The starting design was a 78-residue minibinder, built largely of β-strands and set against a pyrroline-5-carboxylate reductase catalytic N-terminal domain-containing protein from the Fusarium solani species complex.

Target sequence: MTNTTPLTVALLGCGNLRTALAAGILNPINGDAVDVNHLIATVGSEASQRCVQDALSKHSSRLTVLLAQENVRAVQEADVVLLAFKPVKREEVFGALGFKEVLRGKLVISIMAGISIKELNRLALEGKDALKDPSPLQAVRAP

Starting binder sequence: RKVRVRASKDKAVEVTFRGPNGSTIDLVVFSPERFSKNFRVELTIDSNGNLHLSLFPAEEEEEEEEVEVEVEEEEEED

Here is the predicted structure of the unmutated complex.
């Protein structure tokens, strides 16, 4: 992705509690923040889809809300992927056909409680890398 | 509560901190394969517990690793 290319963010797991997060991504307070051209949010139900679309209606030209069955499509179209779904769903989400493949080359940001970089490496790099060998990743703990 | 994490090429960052309700917030930034752009990721939690995430343009190479954790100010409330 280049600086001249529109930036697309996928927010996986945009429940009702995440609409403030979504709005902030589309309209950041700090003017130095990167302009996100489009946000693709995924939700678990059509009812949640309608709620999110209503809550973020003023952003509708830059927002697409999909059902979680379309997570792979959302990731495929995105440059940055934000994992915000409930941690218990992690095996289901990463196990969807094609998910790991489309995640390659993306910047992934996880806010799933209790899910470490080691667990995310396991989920994202399954296969030969399933030997659980730690990659050259760094962890920093906050007090 | 503020966490500032720099996402750089082929490096991952993991930060764990405590949210306003005593909950634990985990932030992990990584790429499963080399990402062609660098971003600085900032995550904050406001007093209502809402998460705010911002992306910033890549910084100069001499500041490749920067993680800031700000100690919360004690709030004067009930």
């Amino acid at each position: 992705m280049t600086n001249t290319t529109p930036l697309t963010v996928a927010l996986l797991g945009c429940g009702n509690l995440r609409t403030a997060l979504a709005a902030g991504i589309l309209n950041p307070i700090n003017g130095d923040a990167v302009d996100v051209n489009h946000l693709i949010a995924t939700v678990g139900s059509e009812a949640s889809q309608r709620c999110v679309q209503d809550a973020l209606s003023k952003h509708s030209s830059r927002l697409t809300v999909l059902l979680a069955q379309e997570n792979v499509r959302a990731v495929q179209e995105a440059d940055v992927v934000l994992l915000a779904f409930k941690p218990v769903k992690r095996e289901e989400v990463f196990g969807a056909l094609g998910f790991k493949e489309v995640l390659r080359g993306k910047l992934v940001i996880s806010i799933m409680a209790g899910i470490s970089i080691k667990e995310l490496n396991r989920l994202a790099l399954e296969g030969k890398d399933a030997l659980k060998d730690p990659s050259p990743l760094q962890a920093v703990r906050a007090p | 509560r503020k966490v500032r994490v720099r996402a750089s090429k082929d490096k991952a960052v993991e930060v764990t901190f405590r949210g306003p309700n005593g909950s634990t917030i985990d932030l992990v930034v990584f790429s499963p394969e080399r990402f062609s752009k660098n971003f600085r990721v900032e995550l904050t939690i406001d007093s209502n517990g809402n998460l705010h995430l911002s992306l910033f343009p890549a910084e100069e190479e001499e500041e490749e690793e920067e993680v800031e954790v700000e100690v919360e100010e004690e709030e004067e409330e009930d």

Nothing here was measured: every structure was predicted, and every binding outcome was inferred from those predictions.

The binder's third strand paired with a target strand, V28 and F30 making backbone hydrogen bonds to target S110 and V108 while resting against target I117 and L120. Binder F39, V41, L53 and L55 covered a hydrophobic surface that included target L7, V34, V80, L82, L107 and I109. On the binder's second strand, A12 and E14 lay against target I117. Each step made one or more replacements in the best design so far, called the parent.

Step 1 applied K37F/F39Y/N50Y/E65R, and predicted binding persisted about unchanged. F37 gave up the lysine's contacts with target M1 and T2, whereas Y39 kept the phenylalanine's place against target L7, V34 and L107, suggesting room for a hydroxyl group. Y50 only grazed the target, and R65 made no lasting contact. The parent was retained.

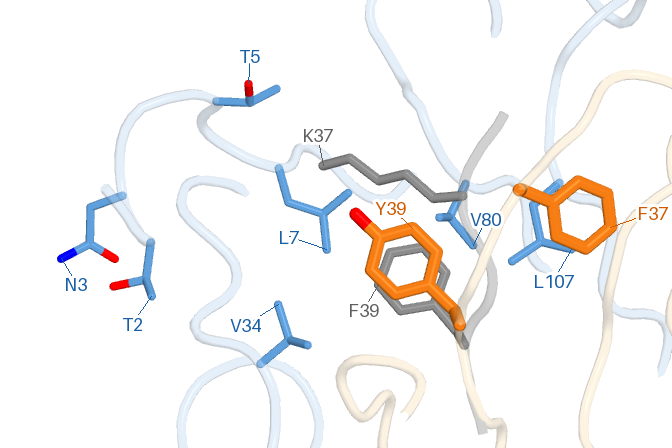
Binder F39Y and K37F near target T2, L7, V34 and L107, with old side chains in gray, new ones in orange and target residues in blue. These views use one predicted model apiece and draw its polar contacts as dashes; the text goes by what most predictions agree on, which may be fewer bonds.

With D26N in place at step 2, the binder roughly matched the parent in predicted binding. The amide preserved the hydrogen bond to the backbone of target G114 and added packing against target G114 and I115. That extra contact brought no clear benefit, and the replacement was not kept.

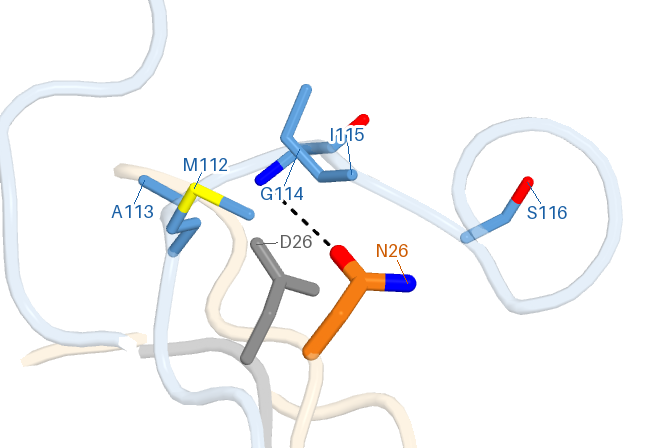
Binder D26N beside target residues M112 to S116.

Step 3 swapped in A12W/E14N/L43Y and produced a weaker predicted binder. In the parent, A12 had fitted against target I117 and L137, E14 had met target S116 and I117, and L43 had made no steady contact. The variant could not be placed reliably and was dropped. Tryptophan may have been too large for the alanine's space, but its effect was not isolated.

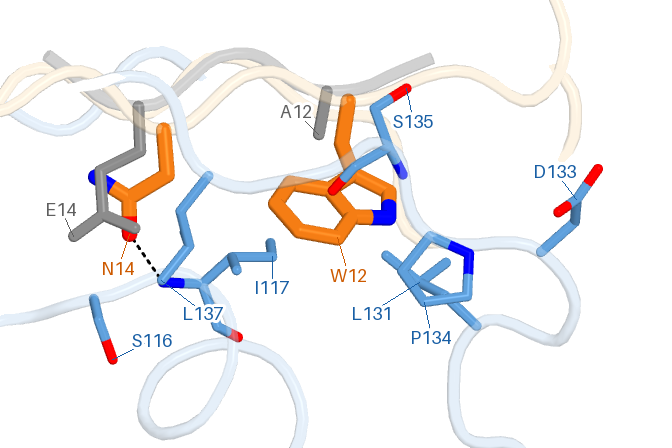
Binder A12W and E14N near target S116, I117, L131 and L137.

After V15F/K37Y/L55Y in step 4, the modelled interface was less stable, and the parent stood. L55 had lain against target V34 and V80, where a larger ring with a polar tip might fit poorly. However, V15 had skimmed target V140 and A142, and K37 had touched the target's N-terminus. Without a dependable model of the complex, the cause remained open.

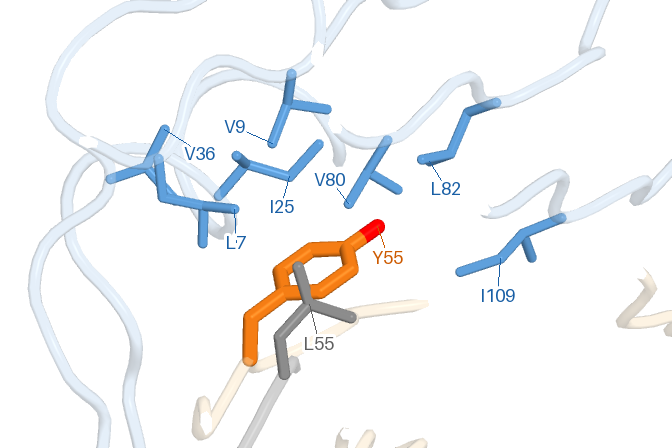
Binder L55Y among target L7, V36, V80, L82 and I109.

In step 5, K11Q/S36W/L53Q left the binder's predicted hold far looser than the parent's. K11 and S36 had been marginal to the interface, but L53 had sat against target L82 and I109. A polar amide on that hydrophobic surface was therefore the likeliest fault, although no trustworthy arrangement emerged to support the inference. All three were discarded.

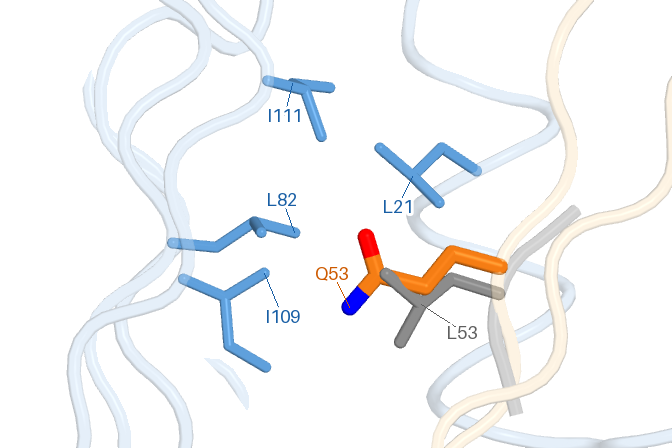
Binder L53Q with target L21, L82, I109 and I111.

Carrying S31M in step 6, the binder was predicted to attach more firmly. Position 31 traded a hydrogen bond to the backbone of target K106 for contact with target L107, a leucine that probably suited the long, nonpolar methionine. Nearby, binder P32 gained contact with target G105 and K106, while binder A7 and V29 lost theirs with target L107. This design became the parent.

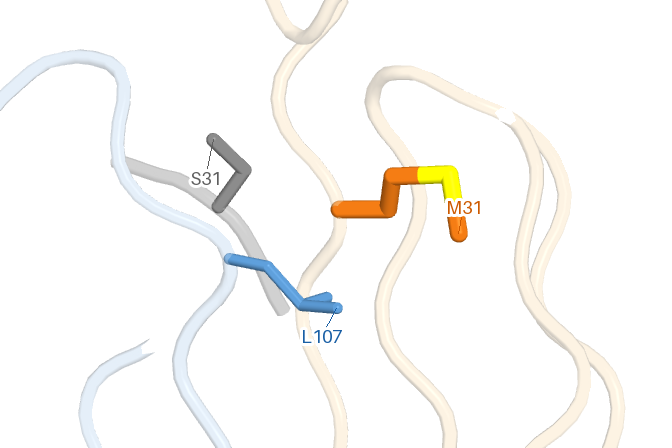
Binder S31M beside target L107, with the old binder superimposed on the new pose.

When D10F was applied in step 7, binding was expected to weaken. Neither aspartate nor phenylalanine engaged the target steadily, so the contacts did not explain the loss. The replacement was rejected.

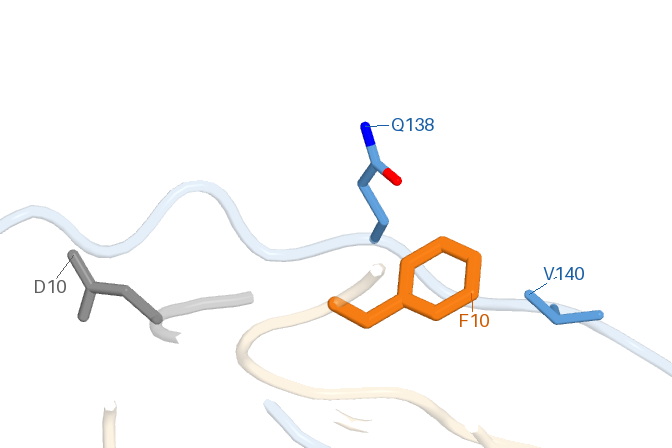
Binder D10F with target Q138 and V140, the old binder overlaid on the new pose.

With V28P in place at step 8, the binder fell far short of the parent in predicted binding. V28 had paired with the backbone of target S110 and leaned on target I117 and L120. Proline lacks a backbone NH and fits poorly within a strand, so it probably disrupted that pairing. The variant had no convincing bound position and was abandoned.

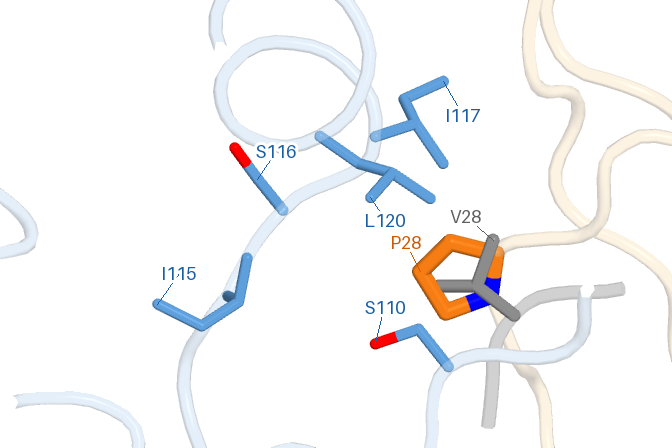
Binder V28P near target S110, I117 and L120.

Swapping in D10G/D26N/V28I/F30I at step 9 gave a stronger predicted binder. Both isoleucines preserved the strand pairing. I28 added target S116 to the valine's contacts, and I30 nestled against target V108 and I117, where the parent's F30 had offered only backbone bonding. N26 merely brushed the target, and G10 had no steady partner. Isoleucine favors strands and supplies nonpolar surface, which may explain the gain, but no single replacement could be credited. All four were carried forward.

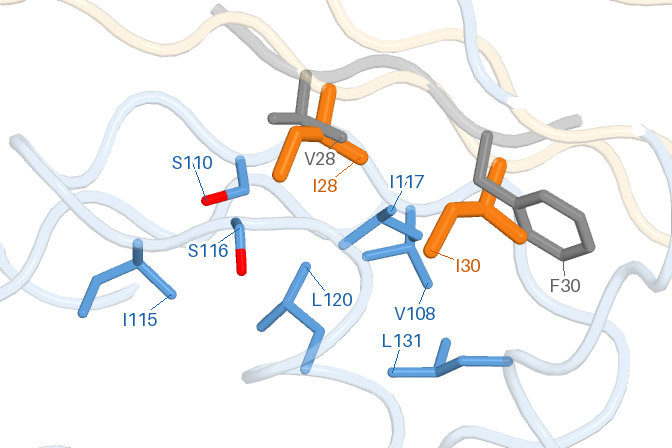
Binder V28I and F30I with target V108, S110, S116, I117 and L120.

The modelled interface after I28R/L43E/L53V, step 10, was far less stable. Arginine brought a charge to where I28 had met target I117 and L120, and valine shortened the side chain that had reached target L82 and I109. Either could have been costly, as could the new charge at binder position 43. No reliable complex was available to distinguish them, and the parent stayed.

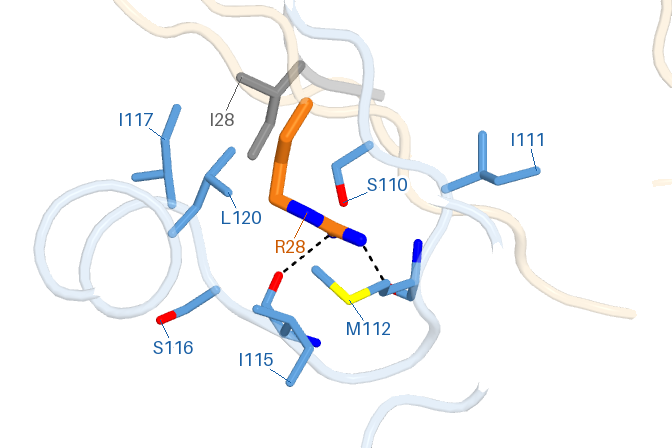
Binder I28R near target S110, S116, I117 and L120.

At step 11, E14Q/R18P/K37R tightened the predicted hold. Q14 hydrogen-bonded to the backbone of target I117, and its own backbone paired with target Q138 and V140. R37 kept the lysine's bond to the backbone of target T5 and also reached that of target N3, while P18 lightly met target A142 and P143. Better hydrogen bonding to the target's main chain was a plausible reason, though the contributions were not separated. This variant became the parent.

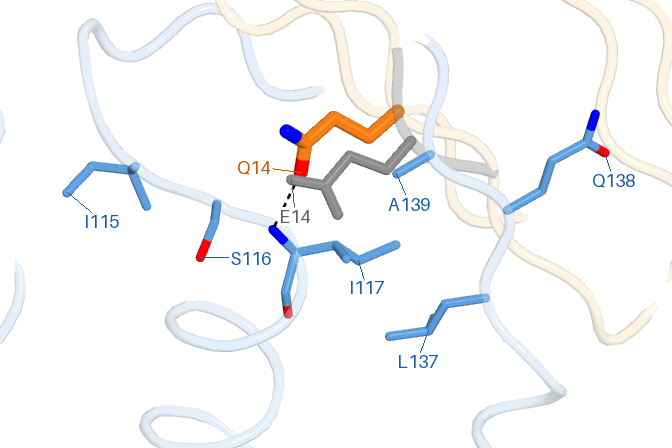
Binder E14Q with target S116, I117, L137 and Q138.

Carrying I28F/R37I/E65Y in step 12, the binder was expected to attach far less firmly. F28 retained its backbone pairing but lost side contact with target S116 and I117, lying instead against target L120 and L137. Binder A12 also parted from target I117, as though the ring had crowded the site. I37 forfeited the arginine's hydrogen bonds, which may also have mattered, and Y65 stayed peripheral. None was kept.

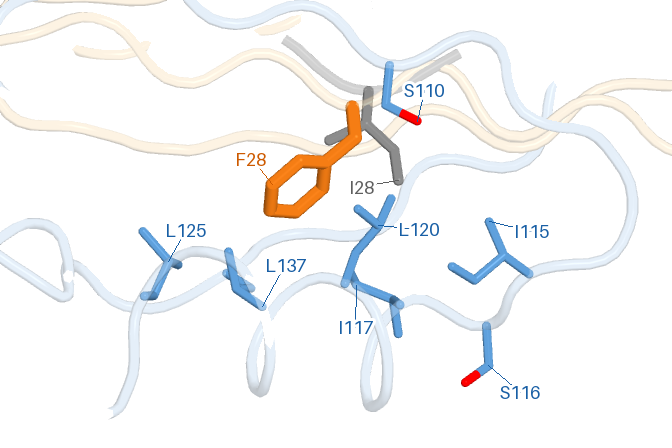
Binder I28F among target S110, I117, L120 and L137.

When S54A was applied in step 13, predicted binding stayed much the same. Serine had only skirted target P28 and A33, and alanine still skirted the latter, so the hydroxyl apparently contributed little. The parent was unchanged.

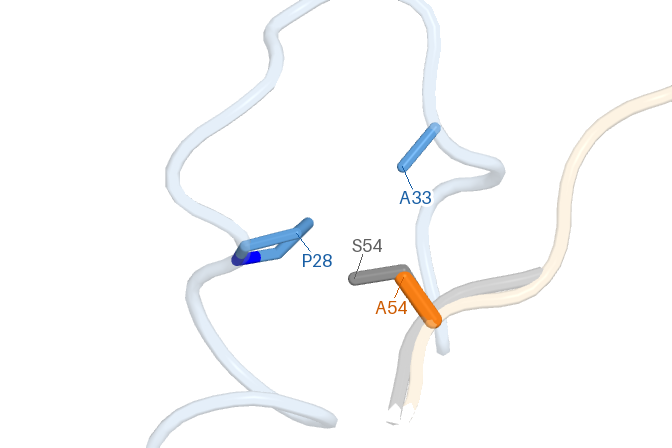
Binder S54A beside target P28 and A33.

With P57L in place at step 14, the binder was computed to be about level with the parent. Leucine rested on target V34 just as proline had, suggesting that either nonpolar residue could serve. Proline was retained.

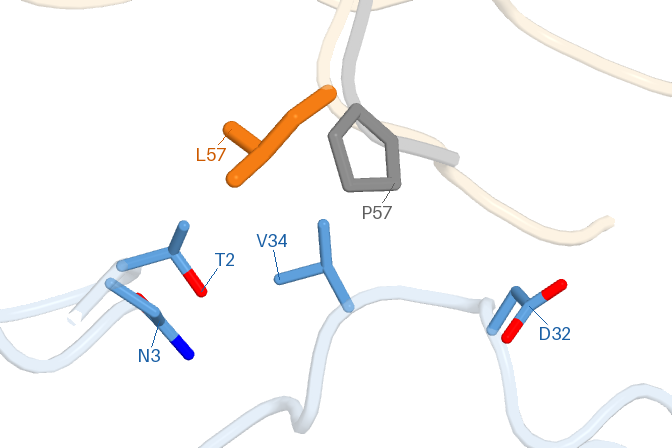
Binder P57L near target T2, N3, D32 and V34.

Step 15 swapped in R1H/G10N/F35A/L53M, and the design ended up a far weaker predicted binder. A35 lost the ring's contacts with target D79 and L107, while H1 and N10 lost hydrogen bonds to target P143 and S135, respectively. M53, in contrast, extended from target L82 to target I25 and I109. The lost contacts seemed the likelier cause, without singling out one position, and the set was rejected.

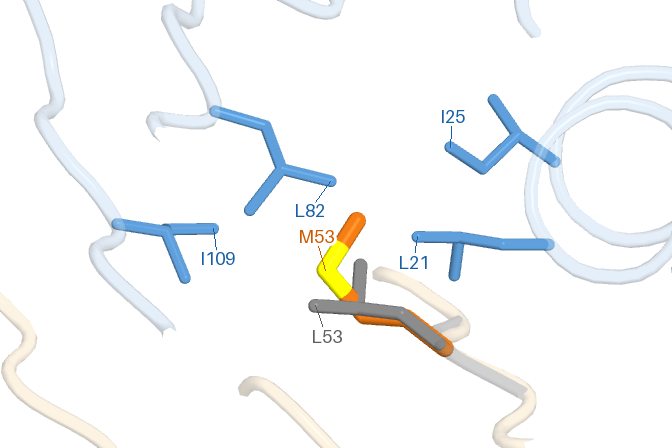
Binder L53M with target L21, I25, L82 and I109.

After L27T in step 16, the modelled interface was more stable. Both side chains made only glancing contact with target I109, S110 and I111, so direct contacts did not explain the gain. Elsewhere, binder N26 gained a hydrogen bond to the backbone of target M112, and binder L51 took over from L43 against target I111. Threonine, which favors strands, may have adjusted how its neighbors sat. The replacement was carried forward.

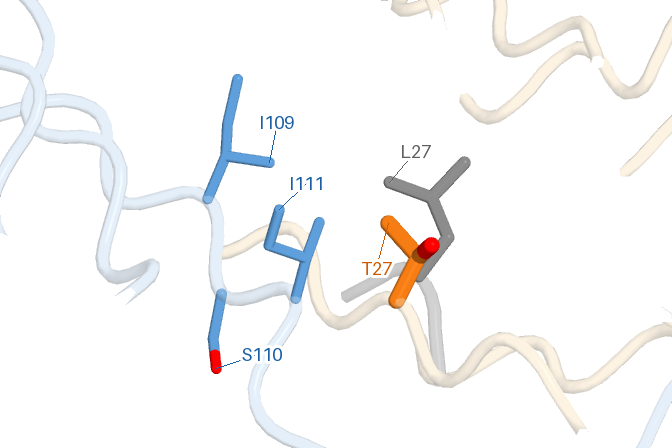
Binder L27T alongside target I109, S110 and I111.

In step 17, L51E left the predicted hold far looser. Glutamate formed a salt bridge with target R18 but surrendered the leucine's contact with target I111, and binder H52 came away from target A20. The ion pair apparently could not repay the loss of nonpolar packing, and leucine was kept.

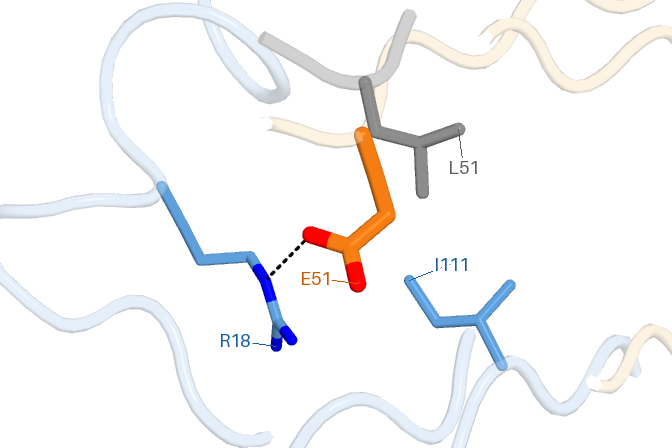
Binder L51E with target R18 and I111.

Carrying L51E/L55F/F56Y in step 18, the binder was predicted to attach far less firmly. E51 again exchanged target I111 for the salt bridge. F55 kept its backbone bond to target V34 while its ring met target V36, V80 and I109, and Y56 preserved the contacts with target N30, D32 and A33. Because L51E alone had caused a large loss, the aromatic replacements could not be judged. The parent remained.

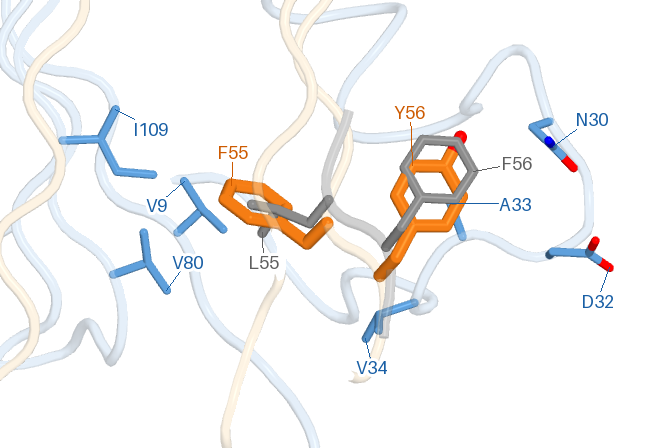
Binder L55F and F56Y near target N30, D32, A33, V34, V80 and I109.

When L53M was applied alone in step 19, predicted binding was essentially unchanged. Methionine maintained contact with target L82 and I109 and added target I25, without evident advantage, so leucine stayed. This tolerance suggested that the loss in step 15 had come from the accompanying replacements.

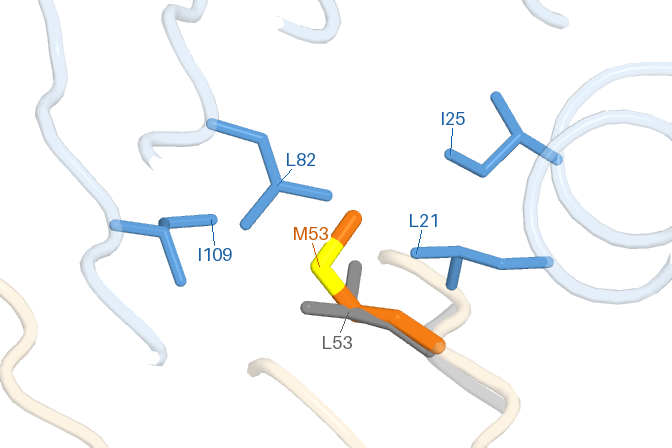
Binder L53M among target L21, I25, L82 and I109.

The best design was thus the product of step 16, which carried D10G/E14Q/R18P/D26N/L27T/V28I/F30I/S31M/K37R. It was predicted to bind far better than the starting design, and its interface was modelled with confidence.

Final binder sequence: RKVRVRASKGKAVQVTFPGPNGSTINTIVIMPERFSRNFRVELTIDSNGNLHLSLFPAEEEEEEEEVEVEVEEEEEED

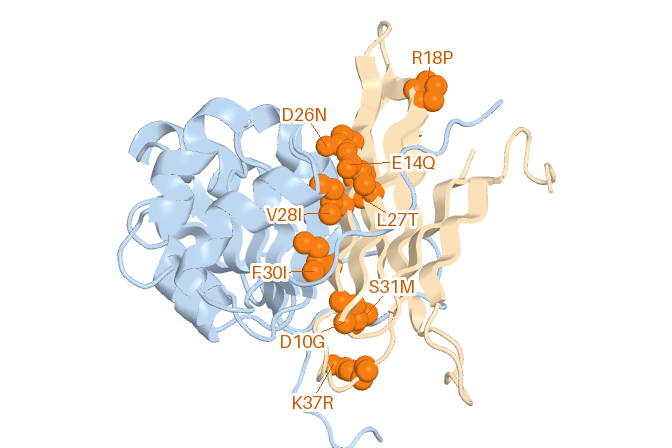
The whole final complex, with the target in pale blue, the binder in pale orange and side chains that differ from the start as orange spheres.

Taken together, the predictions favored a binder that paired a strand with target V108 and S110 and covered the surrounding hydrophobic surface. On that strand they favored a β-branched aliphatic residue at position 28, threonine at 27 and methionine at 31 against target L107. Isoleucine at 28 and 30 belonged to a successful combination, as did glutamine at 14 and arginine at 37, both able to hydrogen-bond to the target's backbone. The remaining interface relied on aromatic residues at binder positions 35, 39 and 56 and leucines at 51, 53 and 55, with methionine acceptable at 53 and some freedom at 54 and 57.

The predictions most directly disfavored proline at binder position 28 and glutamate at 51, even with a salt bridge on offer, and also disfavored phenylalanine at 10. Less certainly, because the replacements came in groups, they argued against arginine or phenylalanine at 28, a polar or shorter side chain at 53, a bulky one at 12, and removal of the ring at 35.